# Reading a nanobody interface with MqsR

A histidine sits in a loop of MqsR, an mRNA interferase from Pseudomonadota. It belongs to a site that also takes in part of a helix and strands bearing both hydrophobic and polar side chains.

Target sequence: MEKGTPHCKLPVVKALVEAGQVRATASAFSGARDLGIDDLDGMCAVVLALTGADFYKSMTTHADHRVWQDVYRGKTPCGDEVYLKLTVIDGVLIVSFKEL

Starting nanobody: QVQLQESGGGLVQAGGSLRLSCAASGRTFSKLNMGWFRQAPGKEREFVATINASDGETYYTDSVKGRFTISRDNAKNTVYLQMNSLKPDDTAVYYCAASDIPDVLFSDEDYYDYWGQGTQVTVSS

All structures and binding outcomes here come from computation, not measurement. Residues are numbered sequentially along each chain, not by an antibody scheme.

The nanobody binder makes most of its contacts through its CDR3 loop. From CDR2, its E57 forms a salt bridge with target R66, and its Y59 rests against target H62 and A63. Each candidate edits the running best, initially this starting design.

## Candidate 1

Q: Binder L105, in CDR3, rests against target A63. What does L105I do?

A: It underperforms in silico and is dropped. I105 makes a backbone hydrogen bond with target D64 but leaves A63, and binder Y59 loses target H62. Branching nearer the backbone may shift the local fit.

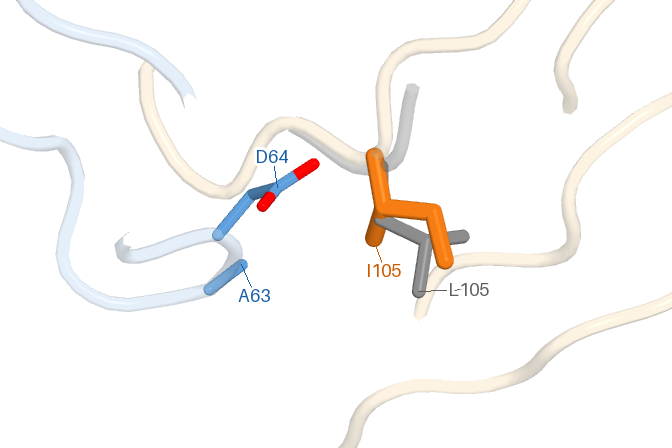
L105I, with the old side chain in gray, the new one in orange, and target A63 and D64 in blue. The close-ups each come from a single predicted structure, whose polar contacts are dashed; the text counts only contacts that most of the models share.

## Candidate 2

Q: Binder S107 hydrogen-bonds to the backbone of target A63. How does S107D fare?

A: The calculation favors it, and it becomes the running best. D107 hydrogen-bonds to the backbone of target H62 and lies against H62 and A63, although binder Y111 loses target T61. The larger carboxylate side chain probably engages this loop more fully than serine can.

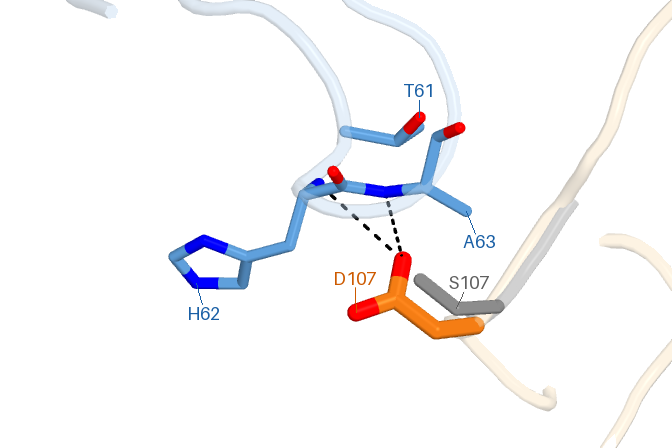
S107D beside target T61, H62 and A63.

## Candidate 3

Q: Binder I101 touches target I89 and L93, D107 holds the target's H62 loop, and D108 forms a salt bridge with target K85. What follows from I101D/D107N/D108V?

A: The set is expected to reduce affinity sharply, and no reliable bound arrangement emerges. Placing a charge beside hydrophobic residues and removing the lysine's partner are both plausible causes.

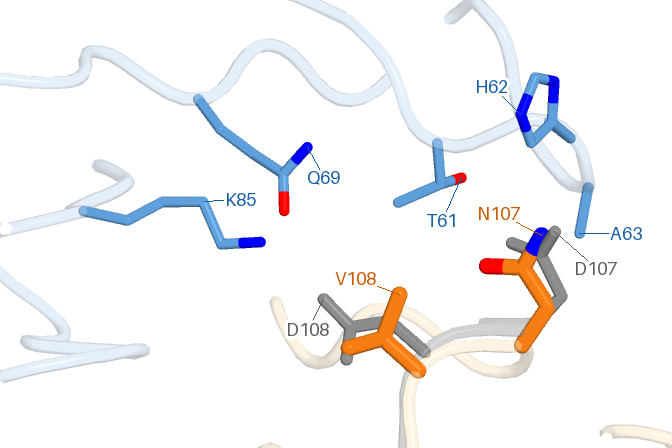
D107N and D108V laid onto the earlier design's pose, near target H62, Q69 and K85.

## Candidate 4

Q: Binder Y59 leans on target H62 and A63, while F106 only grazes target T61, A63, V67 and I89. What about Y59M/F106Y?

A: This pair is computed to be strongly unfavorable. M59 meets target A63 and D64, and Y106 meets target I89. Meanwhile, binder I101 loses I89 and L105 loses A63. The new contacts may come at the expense of better ones.

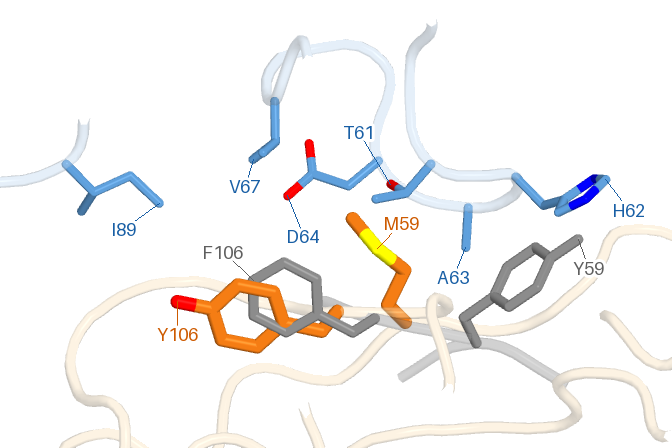
Y59M/F106Y among target H62, A63, D64 and I89.

## Candidate 5

Q: Binder D107 engages target H62 and A63, and D108 pairs with target K85. Binder Y111 hydrogen-bonds to target Q69 and covers L93 and V95. How does D107S/D108S/Y111H compare?

A: It underperforms badly in silico, with no dependable model of the complex. All three side chains shrink and two charges vanish, which probably removes too much support at once.

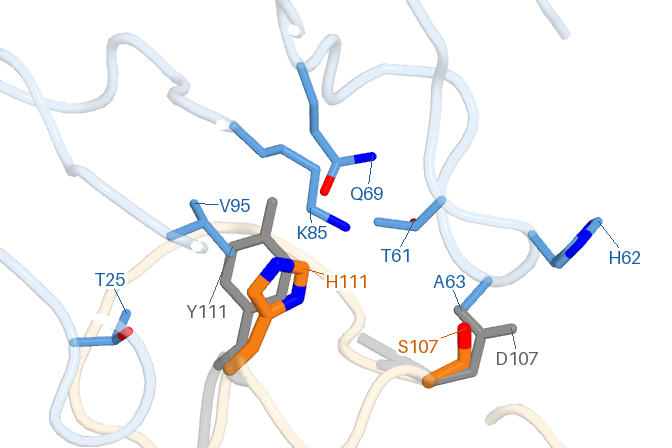
Y111H and D107S overlaid on the earlier design's pose, with target H62, A63, Q69 and V95.

## Candidate 6

Q: Binder D110 hydrogen-bonds to target S27 and S96 and, through its backbone, T25. Binder D113 sits against target A26 and bonds to its backbone. What does D110S/D113E bring?

A: The calculation heavily disfavors it, and the binder's placement becomes uncertain. These hydrogen bonds may need aspartate's particular reach, though neither edit is tested alone.

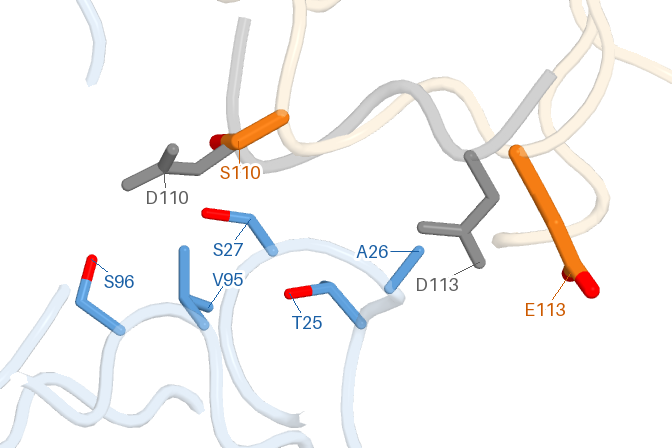
D110S/D113E near target T25, A26, S27 and S96.

## Candidate 7

Q: In the running best, binder L105 touches target A63 and has a backbone hydrogen bond with D64. What is the effect of L105Y?

A: The edit is expected to hurt. Y105 lies against target A63 and D64 without that hydrogen bond, and binder I101 loses target I89. Accommodating the ring may displace other parts of CDR3.

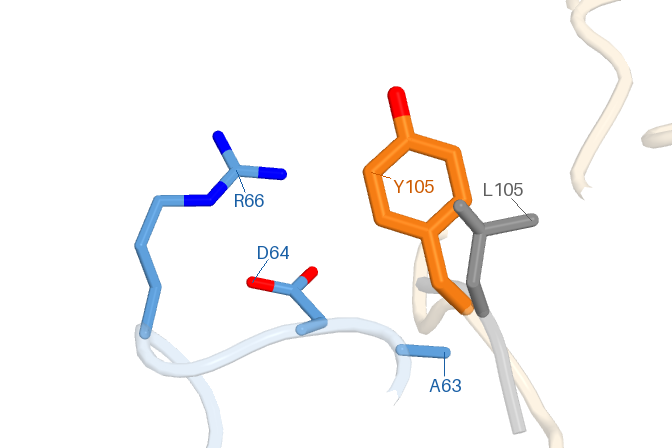
L105Y beside target A63, D64 and R66.

## Candidate 8

Q: Binder I101 contacts target I89 and L93, and Y111 contacts target Q69, L93 and V95. How does I101Y/Y111R do?

A: It is computed to be unfavorable. Y101 reaches target R23, T25 and L93 but not I89. R111 keeps the hydrogen bond to target Q69 and lies along T87, L93 and V95. A charged group may suit this largely hydrophobic patch less well, but either edit could be responsible.

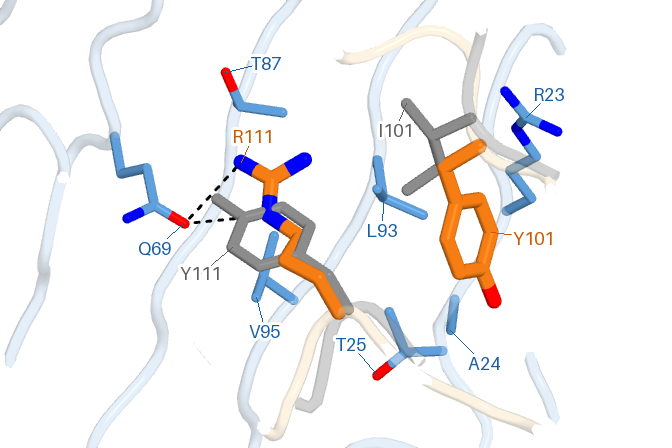
I101Y/Y111R with target R23, T25, Q69, T87, L93 and V95.

## Candidate 9

Q: Binder D103 only brushes target D64 and R66, while L105 engages target A63 and D64. What happens with D103F/L105V?

A: Reduced affinity is expected. F103 settles on target I89, and V105 turns to target T61 and V67. Binder I101 loses I89 and Y59 loses target H62, suggesting that the interface rearranges more than it grows.

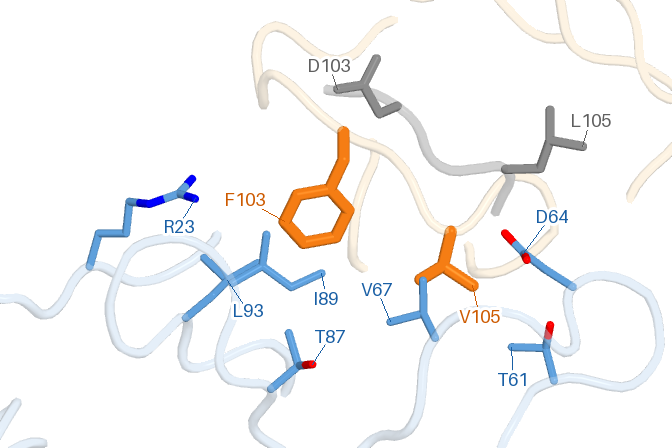
D103F/L105V near target T61, D64, V67 and I89.

## Candidate 10

Q: Binder L105 still engages target A63 and D64. How does L105I behave now that D107 is present?

A: The calculation disfavors it here too. I105 makes only glancing contact with target T61, A63 and D64, and binder Y59 again loses target H62. Isoleucine seems to fit poorly in this version of the loop.

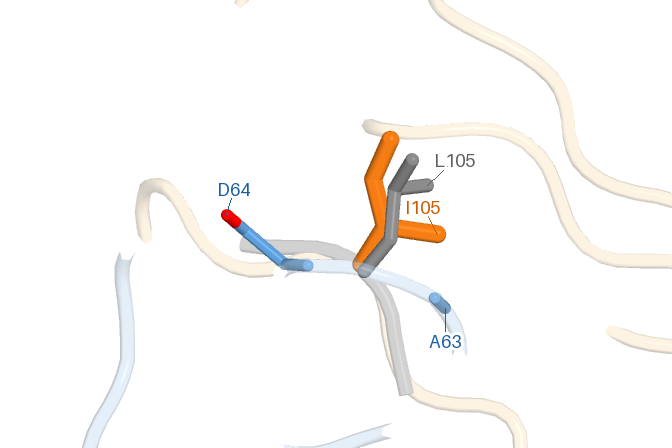
L105I next to target A63 and D64.

## Candidate 11

Q: Binder D107 and D113 hydrogen-bond to the target backbone at H62 and A26, respectively. What comes of D107S/D113P?

A: It is expected to hurt greatly, and the binder cannot be placed with confidence. Serine undoes an earlier gain, while proline removes a carboxylate and constrains the backbone, so both may contribute.

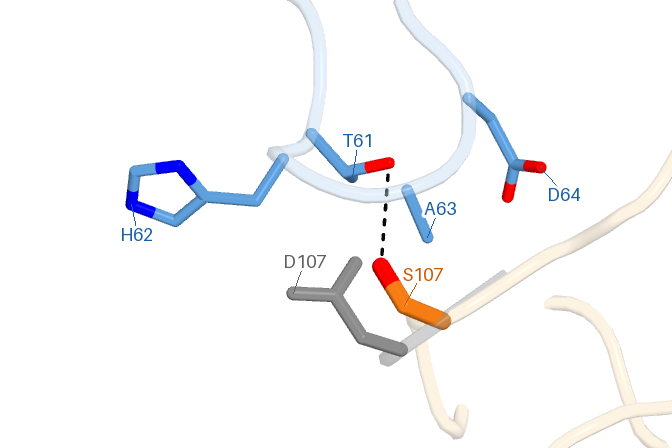
D107S beside target T61, H62, A63 and D64.

## Candidate 12

Q: Binder F106 hardly meets the target, whereas D113 holds target A26. How does F106L/D113L turn out?

A: The pair is computed to be highly unfavorable and yields no trustworthy pose. A leucine side chain cannot make the hydrogen bond of D113, a likely cost, though the share of F106L is unknown.

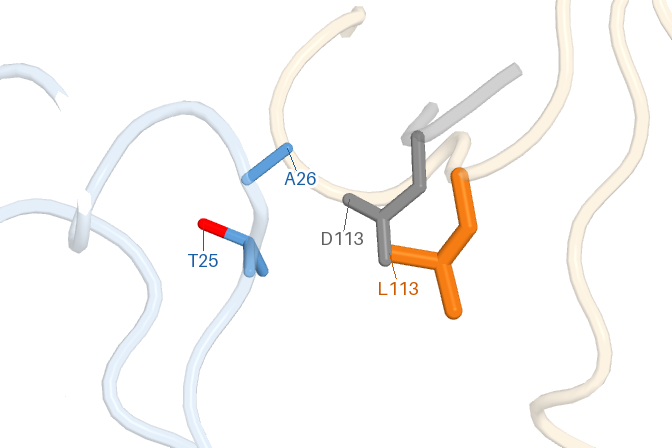
D113L by target T25 and A26.

## Candidate 13

Q: Binder D113 touches target A26 and bonds to its backbone. What does D113W do by itself?

A: A large drop in affinity is expected, with no convincing bound model. Because the edit stands alone, it points directly to position 113. A small hydrogen-bond acceptor probably suits this helical backbone far better than a bulky ring does.

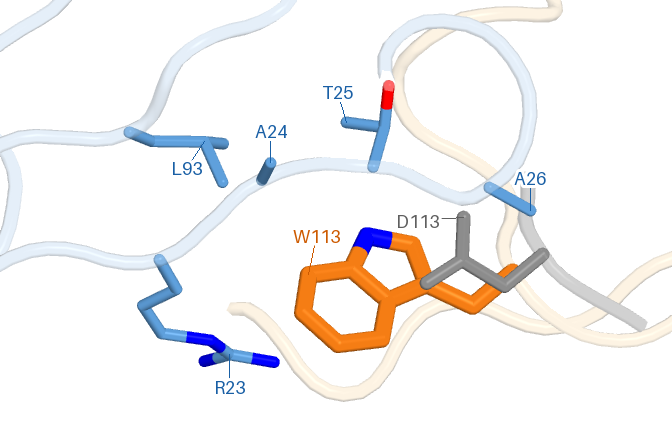
D113W near target R23, T25, A26 and L93.

## Candidate 14

Q: Binder Y59 and L105 rest on the target loop around A63, and Y111 on target Q69, L93 and V95. What about Y59N/L105H/Y111N?

A: It underperforms by a wide margin in silico, leaving the binding geometry unresolved. Replacing three largely hydrophobic side chains with polar ones probably sacrifices packing on both the loop and the strands.

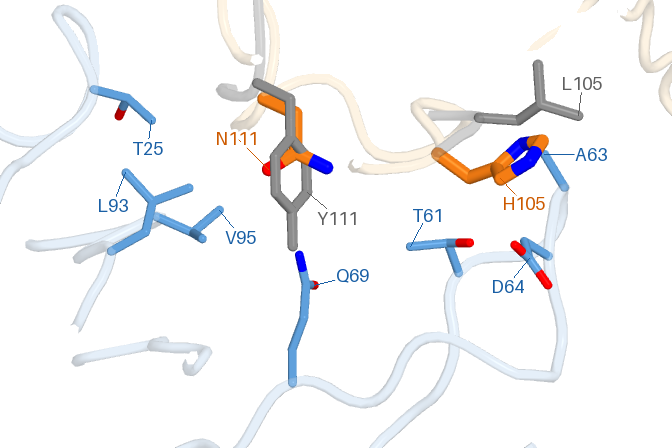
L105H and Y111N with target A63, D64, Q69, L93 and V95.

## Candidate 15

Q: Binder D107 bonds to the backbone of target H62 and touches H62 and A63. What does D107E change?

A: The calculation is essentially indifferent, so D107 stays. E107 touches target T61 and H62 and hydrogen-bonds to the H62 side chain and the backbones of H62 and A63. The cost of ordering a longer side chain may offset the added bonds.

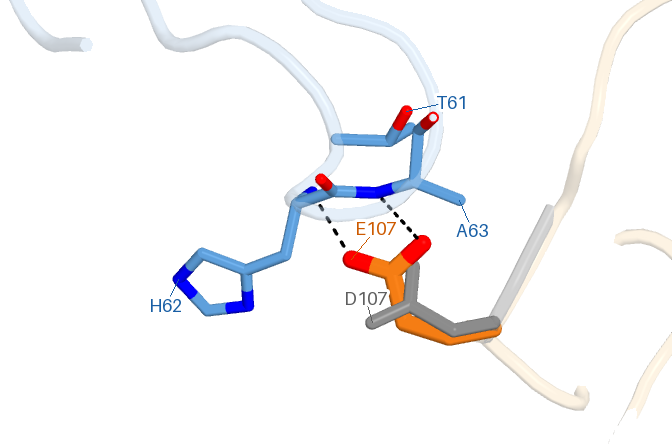
D107E beside target T61, H62 and A63.

## Candidate 16

Q: Binder D55, in CDR2, has no lasting target contact. V104 touches target V67, and F106 skims target T61, A63, V67 and I89. How does D55G/V104L/F106I fare?

A: It outperforms the running best in silico, and all three edits carry forward. G55 still lacks a steady contact, L104 keeps target V67, and I106 just brushes target A63. Binder P102 newly reaches target I89. CDR3 may be settling more snugly, but no single edit can take the credit.

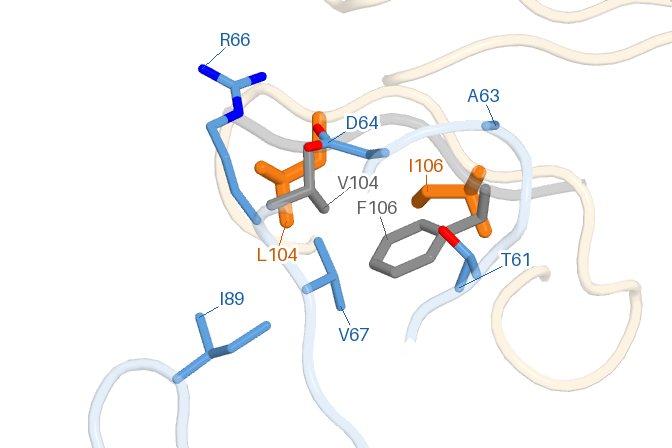
V104L and F106I near target A63, V67 and I89.

## Candidate 17

Q: Binder L105 touches target A63, and D108 forms a salt bridge with target K85. What results from L105I/D108E?

A: The pair is expected to enhance affinity and is kept. I105 retains target A63, while E108 keeps the salt bridge, touches target T61 and hydrogen-bonds to Q69. Glutamate's extra reach is a plausible reason. However, it is not tested alone, and isoleucine, disfavored earlier, may behave differently between its new neighbors.

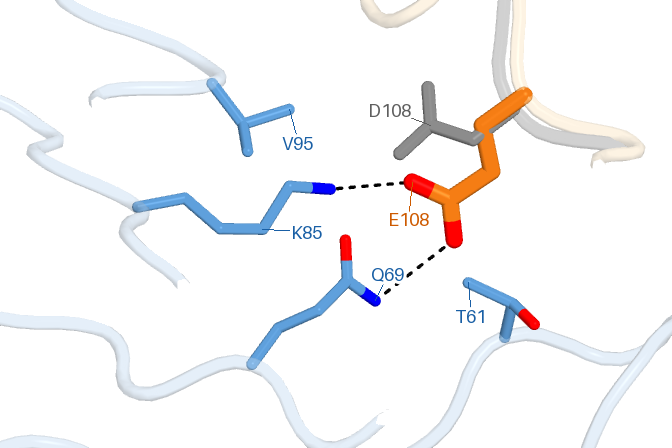
D108E with target T61, Q69, K85 and V95.

## The overall best

Candidate 17 carries D55G/V104L/L105I/F106I/S107D/D108E. It far outperforms the starting design in silico, and its interface is predicted with confidence.

Final sequence: QVQLQESGGGLVQAGGSLRLSCAASGRTFSKLNMGWFRQAPGKEREFVATINASGGETYYTDSVKGRFTISRDNAKNTVYLQMNSLKPDDTAVYYCAASDIPDLIIDEEDYYDYWGQGTQVTVSS

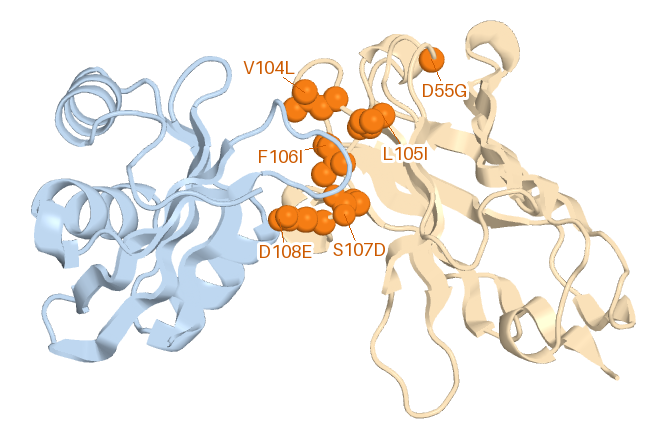
The whole final complex, with the target in pale blue, the binder in pale orange, and side chains that differ from the start as orange spheres.

## What MqsR wants from a binder

The predictions favor a CDR3 with well-placed acidic side chains. At binder position 107, aspartate or glutamate holds the backbone of target H62 and A63. At 108, an acid pairs with target K85, and glutamate also reaches Q69. Binder D110 bonds to target S27 and S96, and D113 to the backbone of target A26. The evidence is most direct for 107 and 113, where single edits are tested.

Hydrophobic contacts complete the favored interface. Binder Y111 covers target L93 and V95 while bonding to Q69, and binder I101 and P102 meet target I89. Aliphatic side chains at 104 and 105 rest on target V67 and A63. In CDR2, Y59 lies against target H62 and A63. Binder E57, never edited, pairs with target R66 despite sitting near the like charge of D64.

The calculation disfavors a bulky ring at 105 or 113, along with combinations that strip away the CDR3 carboxylates or make the packing residues polar. It also tends to disfavor new contacts that come with Y59 leaving target H62 or I101 leaving target I89.